Refining a nanobody against a salivary peptide from Stomoxys calcitrans

The starting design was a 126-residue nanobody that lay across the beta strands of its target, a salivary secreted peptide from Stomoxys calcitrans. All structures and binding effects described here were computed, not measured.

Target sequence: MRSLLFFAMMATLATVALSRSGFWGHRESGDTLIYSKDIQVSAKTDKIVTKKVSYDPWFSRPRITAVVVTDNFKDSYGAEPTLLRGGVGQKYVNILLTGQMSKGIDSTVKIYGKK

Starting design: EVQLVESGGGLVQAGDSLRLSCTASGRTLRGYLVAWFRQAPGKEREFVSVIAPIGGVTDYADSVRGRFSISADSAKNTVYLQMNSLKPEDTAVYYCAVARPSSGMNAPLPSYYAHWGQGTQVTVSS

Backbone model:
């Protein structure tokens, strides 16, 4: 039983280590999901595709507690997420998703916040 | 190995414009994030602007948004910072820096940048 759980955890960690997911901050008691968007950009041969994801609402601007970018590729060819500005502790965030050569983007951006 | 050279700094009066250049050698800037930081005497380095030359994606610190513009010329392997409506509080040494995008990277933080220019002084008198 423990050996199977260990192998399952090792496999899970290896999968996460190969993905291009990004994590900023940490969940806090009382925070809620304030933004969620699936980002899909088609691959272009011999090119790198990019996408800027902006969260900067005009009103109802909770303090951001966590930003989670999940790479939905099941291999090592997913887009690299970079926080360009704002983020945890702020009321806005700009994120850059950078695809790999000849690969697209398939990522989910989730932002958590607390008033 | 990438090497960065800034140019275009100088002494100007409030309201003037300057254009800084950051030219890279050794490697193309296409695969990098390129950022401008500045450091006034007695202060920590502060983020000014960033560009991903692939796709032309940019961002700016609130203190310079609307006055400064960052751009790239891939043919010259150069990034520019156009600084308009300069104010005395813009006085600083301006540095360009590069980093490859990585998971969890926070582009405004200087610690993520491995390669820096030597800086160029900008002085804005009133």
């Amino acid at each position: 039983m423990r050996s199977l759980l260990f192998f399952a955890m090792m496999a899970t960690l290896a999968t996460v280590a190969l993905s291009r997911s990004g994590f900023w901050g940490h969940r806090e008691s009382g925070d809620t999901l304030i933004y969620s968007k699936d980002i899909q950009v088609s691959a272009k041969t011999d090119k790198i595709v990019t996408k800027k994801v902006s969260y900067d609402p005009w009103f109802s601007r909770p303090r951001i507690t966590a930003v989670v970018v999940t790479d939905n590729f099941k291999d090592s060819y997913g887009a690299e997420p970079t926080l360009l500005r704002g983020g945890v502790g702020q009321k806005y965030v700009n994120i850059l998703l950078t695809g790999q050569m000849s690969k697209g983007i398939d990522s989910t951006v989730k932002i958590y916040g607390k008033k | 190995e990438v090497q960065l050279v800034e140019s275009g700094g100088g002494l100007v009066q409030a309201g003037d414009s300057l254009r800084l250049s950051c030219t890279a050698s050794g490697r193309t800037l296409r695969g990098y994030l390129v950022a401008w930081f500045r450091q006034a005497p007695g202060k920590e380095r502060e983020f000014v602007s960033v560009i991903a030359p692939i796709g032309g994606v940019t961002d700016y610190a609130d203190s310079v948004r609307g006055r400064f513009s960052i751009s790239a010329d891939s043919a010259k392997n150069t990034v520019y910072l156009q600084m308009n409506s300069l104010k005395p509080e813009d006085t600083a040494v301006y540095y360009c820096a590069v980093a490859r995008p990585s998971s969890g990277m926070n582009a405004p933080l200087p610690s993520y940048y491995a390669h820096w220019g030597q800086g160029t002084q900008v002085t804005v008198s009133s």

Residues are numbered sequentially along each chain, not by an antibody scheme. In the binder's CDR2 loop, Ile54 rested on target Ile48, Val57 lay against target Lys52 and Leu96, and Asp59 formed a salt bridge with target Lys52 and a hydrogen bond to target Asn94. Nearby, framework Asp62 paired with target Arg85. The CDR3 loop met target Trp24 and followed the target strand from Glu80 to Leu84, held largely by backbone hydrogen bonds. From CDR1, Leu33 reached target Thr82.

1. With D59W+P101N, predicted binding suffered greatly relative to the starting design. Binder Asp59 had occupied a polar site among target Lys52, Arg85 and Asn94, while Pro101 only grazed the target. The variant could not be placed reliably, so its contacts were unknown. A bulky, uncharged tryptophan plausibly suited that site poorly, although the two swaps could not be judged separately. Neither was kept.

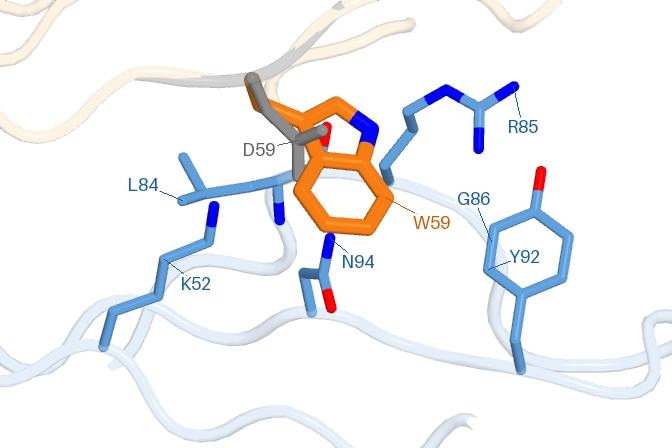
D59W is laid onto the earlier pose near target Lys52, Arg85 and Asn94, with the old side chain gray, the new one orange and target residues blue. Here and below, any dashes link polar atoms that lie close in one sampled model; the text counts only contacts that most of the models share.

2. The Y112H variant was predicted to bind about as tightly as the starting design. Neither tyrosine nor histidine at this CDR3 position held a steady contact with the target, which may explain the tolerance. Binder Ser103 lost hydrogen bonds to target Arg20 and Glu80 at no evident cost. The starting design was retained.

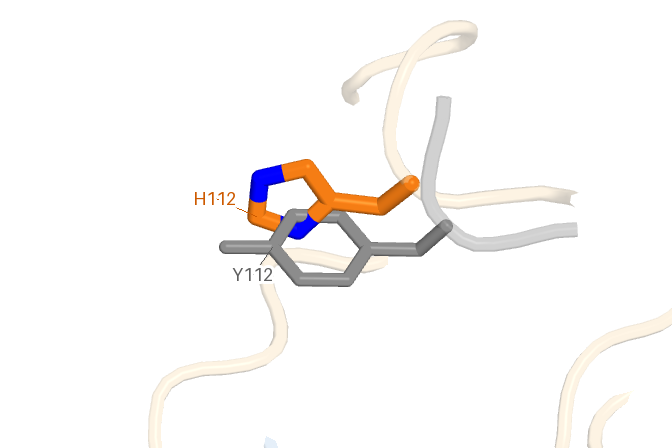
Y112H is shown with no target residue close enough to be drawn.

3. Against the target, the V50E form was computed to perform far worse than the starting design. Binder Val50, at the base of CDR2, had lightly touched target Leu84, and the variant had no dependable pose. Placing a charge beside that leucine probably carried a cost in shedding water. Valine stayed.

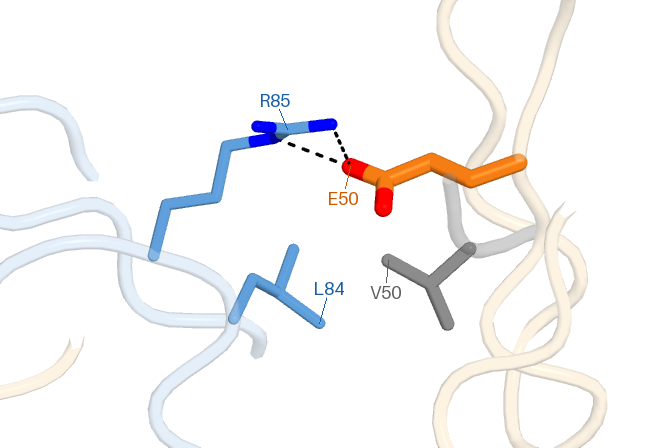
V50E is shown with target Leu84 and Arg85.

4. The swap A52Y was predicted to stabilize binding. The small alanine in CDR2 had scarcely reached target Leu96, whereas tyrosine lay against target Thr50, Leu96 and Thr98. Its ring apparently filled unused space over the leucine and the threonine methyl groups, outweighing a lost hydrogen bond from binder Ser103 to target Glu80. This became the best design so far.

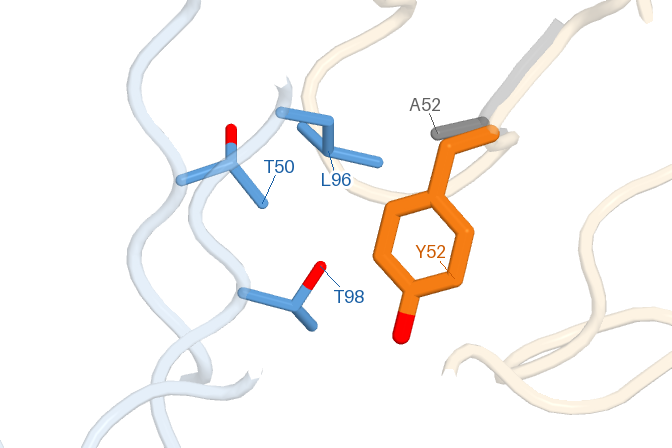
A52Y is shown with target Thr50, Leu96 and Thr98.

5. With V57I+P108A added, predicted binding improved. Binder Ile57 covered target Lys52 and Leu96 as valine had, but with an extra carbon. Binder Pro108 had rested on target Leu84 and Arg85; alanine kept the Arg85 contact and formed a backbone-to-backbone hydrogen bond with Leu84. Proline lacks an amide hydrogen, so replacing it may have let CDR3 pair further along the target strand. Binder Ile54, Ser102 and Ser103 also gained backbone hydrogen bonds to target Thr50, Thr82 and Pro81, respectively, while Ser103 released target Ser21 and Met105 released target Trp24 and Thr82. Neither swap could be credited alone, and both joined A52Y in the best design so far.

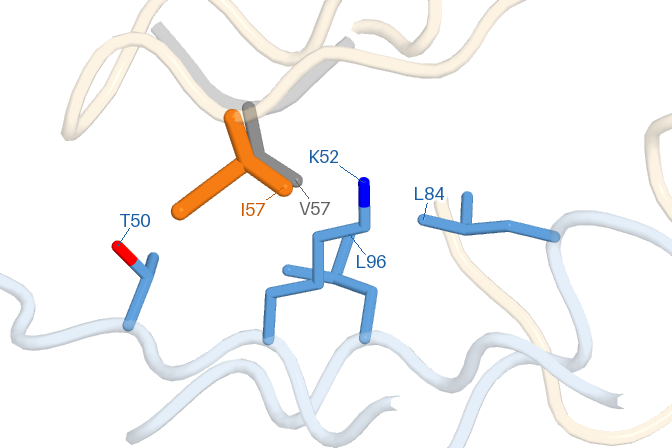
V57I is shown with target Thr50, Lys52, Leu84 and Leu96.

6. The L33M+N106D variant was expected to bind less tightly than the best design so far. Binder Leu33 by now only skimmed target Thr82, Leu84 and Leu96, and methionine settled against Leu96. At binder position 106, aspartate still touched target Leu83 but lost asparagine's hydrogen bond to the backbone of target Gly86, perhaps because a carboxylate cannot donate one. The bond from binder Ile54 to target Thr50 also disappeared. Both swaps were discarded.

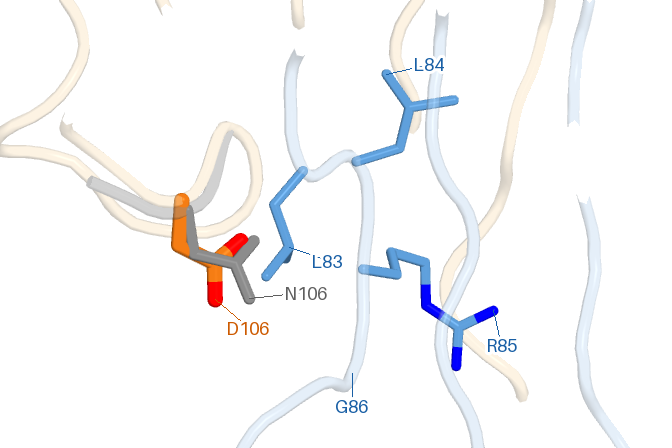
N106D is shown with target Leu83, Leu84, Arg85 and Gly86.

7. In the modelling, the G104M+N106F form performed far worse than the best design so far. Binder Gly104 had bonded through its backbone to target Trp24, and Asn106 through its side chain to target Gly86. No reliable pose emerged. The large side chains may have crowded a closely fitted loop, and phenylalanine could not replace the asparagine's hydrogen bond. The pair was dropped.

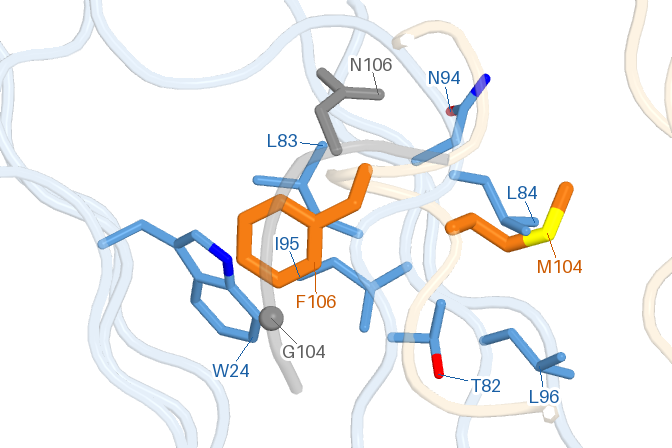
G104M+N106F is laid onto the earlier pose near target Trp24, Thr82, Leu83 and Leu84.

8. For G55Q, the computed verdict was strongly destabilizing for binding. Binder Gly55 in CDR2 had hardly met target Thr50, while glutamine pressed against it and hydrogen-bonded to the backbone of target Ile48. However, neighbouring binder Ile54 lost its backbone bond to Thr50. These contacts did not account for so large a penalty; possibly the turn needed a backbone shape that glycine adopts more easily. Glycine was retained.

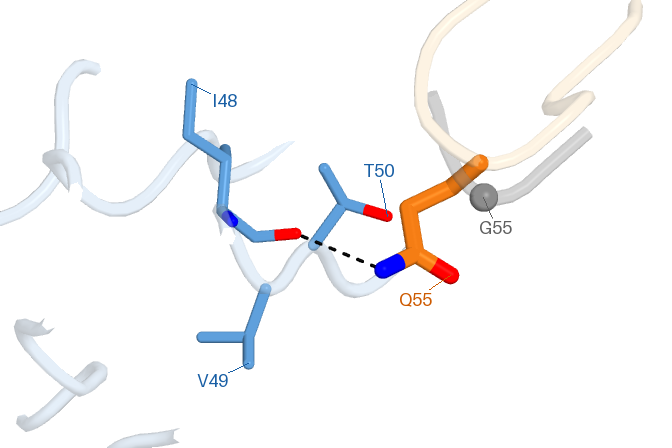
G55Q is shown with target Ile48, Val49 and Thr50.

9. With P101D, predicted binding suffered severely. Binder Pro101 had only brushed target Glu80, Thr82 and Thr98, and aspartate made no lasting contact. Binder Ser103 lost its backbone bonds to target Glu80 and Pro81, and Ile54 its bond to target Thr50, although Ile57 now touched that threonine. Proline probably helped hold CDR3 in shape, and a negative charge near target Glu80 may have added repulsion. The swap was not kept.

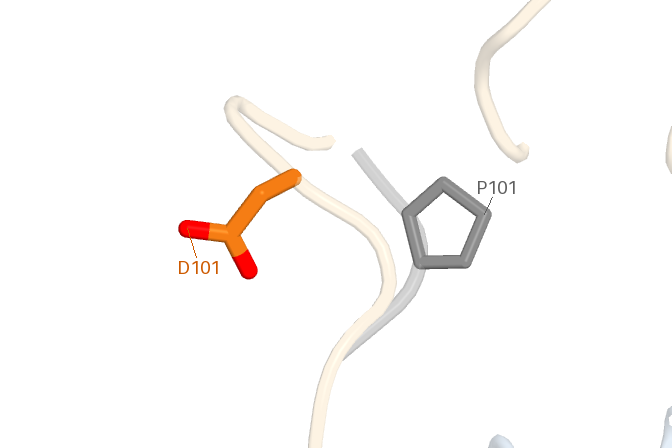
P101D is shown with the old binder laid onto the new pose and no target residue close enough to be drawn.

10. The L33F+G104S variant was predicted to bind less tightly than the best design so far. Binder Phe33 made fuller contact with target Thr82, Leu84 and Leu96, but Ser104 lacked glycine's backbone bond to target Trp24. Binder Met105 gained backbone bonds to target Trp24 and Leu83, while Ile54 and Ser102 lost theirs to target Thr50 and Thr82. The added packing seemed to come at the price of shifting both loops, and neither swap was carried forward.

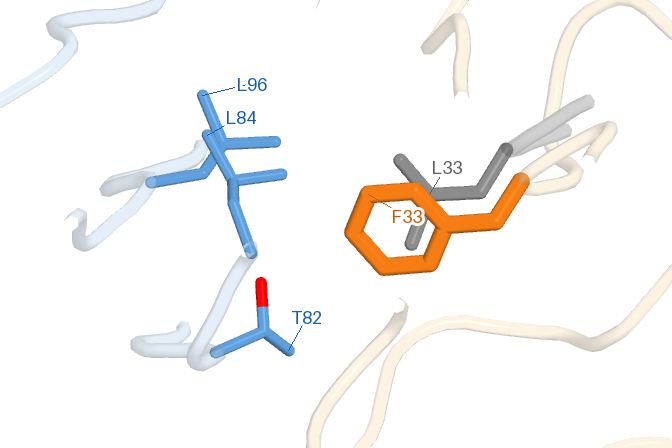
L33F is shown with target Thr82, Leu84 and Leu96.

11. Against the target, the L33Q+A108I form was computed to fare far worse than the best design so far. Binder Leu33 had bordered a largely nonpolar patch, and Ala108 had paired with the backbone of target Leu84. With no trustworthy pose, the cause remained uncertain: glutamine may have been too polar for the patch, or branched isoleucine too bulky for close backbone pairing. Both were set aside.

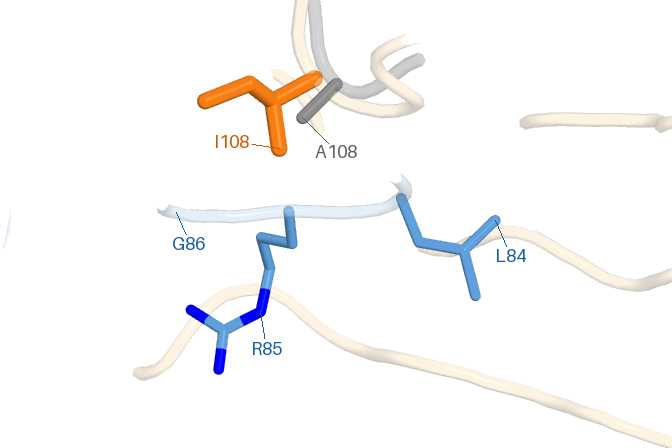
A108I is laid onto the earlier pose near target Leu84, Arg85 and Gly86.

12. The pair I54A+Y112D was predicted to destabilize binding. Binder Ile54 had covered target Ile48 and Thr50, and Tyr112, free of steady contacts in the starting design, had since come to rest on target Thr82. Neither replacement kept hold of the target. The loss of these surfaces probably outweighed new contacts from binder Met105 to target Thr82 and Leu83. The larger residues stayed.

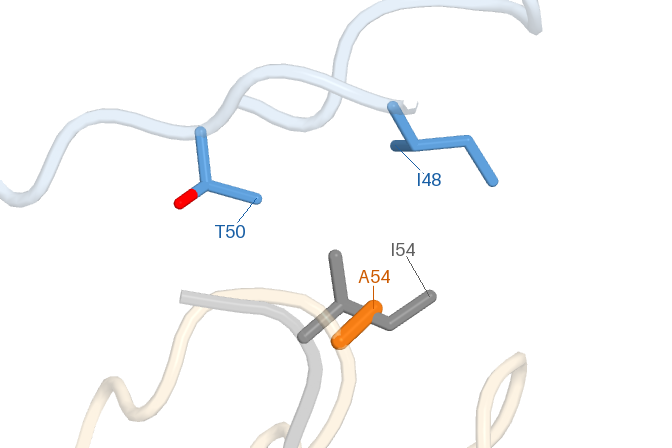
I54A is shown with target Ile48 and Thr50.

13. With D59Y+A108T, modelled binding fell sharply. In the best design so far, binder Asp59 formed its salt bridge with target Arg85 and still bonded to target Asn94, while Ala108 lay against the same arginine. The variant could not be positioned with confidence. It echoed designs 1 and 11, with an aromatic residue at 59 and a branched one at 108, so either swap could have been responsible. Neither was adopted.

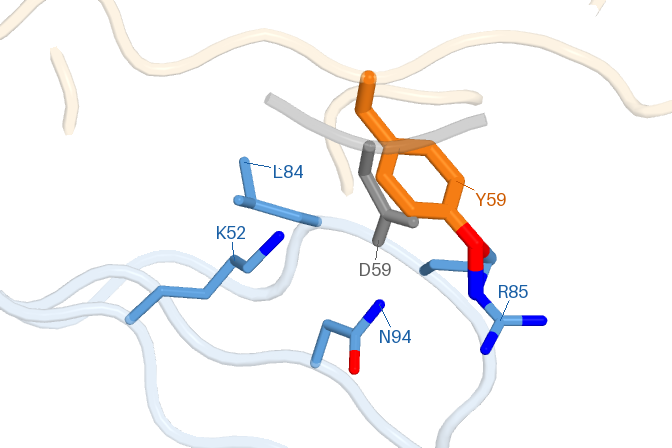
D59Y is shown with target Lys52, Leu84, Arg85 and Asn94.

14. The L33F+Y112R variant was expected to bind more weakly than the best design so far. Binder Phe33 again covered target Thr82, Leu84 and Leu96, while Arg112 gave up tyrosine's contact with Thr82. Despite some extra packing elsewhere, binder Ile54, Ser102 and Ser103 lost backbone bonds to target Thr50, Thr82 and Pro81. The resemblance to design 10 suggested that phenylalanine nudged the loops out of position, though it was never tested alone. The pair was rejected.

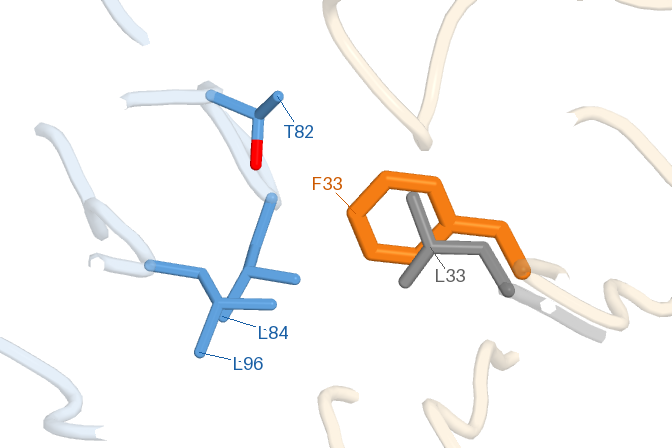
L33F is shown beside target Thr82, Leu84 and Leu96.

15. For D59E+P101N, the computed verdict was a large loss of binding. Binder Glu59 formed salt bridges with both target Lys52 and Arg85, and Asn101 touched target Thr82 and hydrogen-bonded to target Thr98. Yet the same backbone bonds vanished as in design 14. Every design that replaced Pro101 fared far worse, which pointed to a role in loop shape, although the longer acid at 59 may also have contributed. Neither swap was kept.

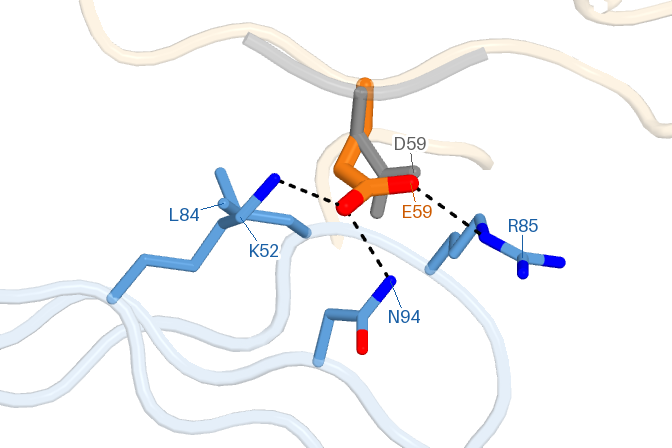
D59E is shown with target Lys52, Leu84, Arg85 and Asn94.

The best design overall was design 5, carrying A52Y+V57I+P108A. It was predicted to bind far better than the starting design, and its interface was modelled with confidence.

Final design: EVQLVESGGGLVQAGDSLRLSCTASGRTLRGYLVAWFRQAPGKEREFVSVIYPIGGITDYADSVRGRFSISADSAKNTVYLQMNSLKPEDTAVYYCAVARPSSGMNAALPSYYAHWGQGTQVTVSS

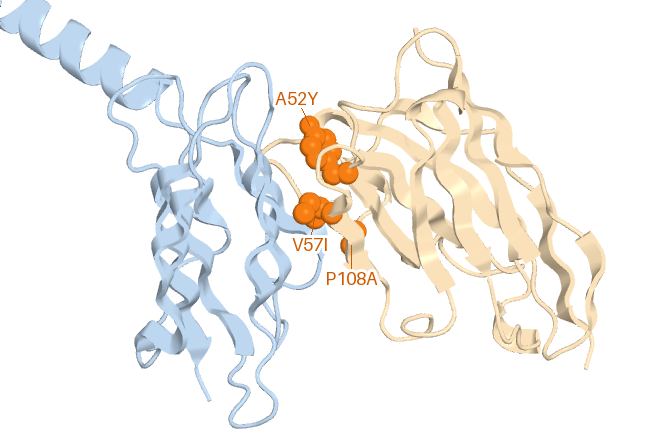
The final complex is shown with the target pale blue, the binder pale orange and the side chains of A52Y+V57I+P108A as orange spheres.

For this target, the predictions favored a binder that covered the strands with CDR2 side chains and paired with them through the CDR3 backbone. In CDR2, that meant tyrosine at 52 over target Thr50, Leu96 and Thr98, with aliphatic residues at 54 and 57 against target Ile48, Lys52 and Leu96. Binder Asp59 and Asp62 supplied negative charge beside target Arg85. In CDR3, the favored design had glycine at 104 by target Trp24, a hydrogen-bond donor at 106, alanines at 107 and 108 along target Leu83 and Leu84, and tyrosine at 112 on target Thr82.

The predictions argued against an acid at binder position 50 and against replacing Gly55 or Pro101, even though these positions made little contact. Less certainly, because the swaps came in pairs, they disfavored replacing Leu33, placing aromatics at 59, and adding bulk at 104, 106 or 108. New side-chain contacts brought no predicted gain when the backbone hydrogen bonds to target Thr50, Pro81 or Thr82 were lost in exchange.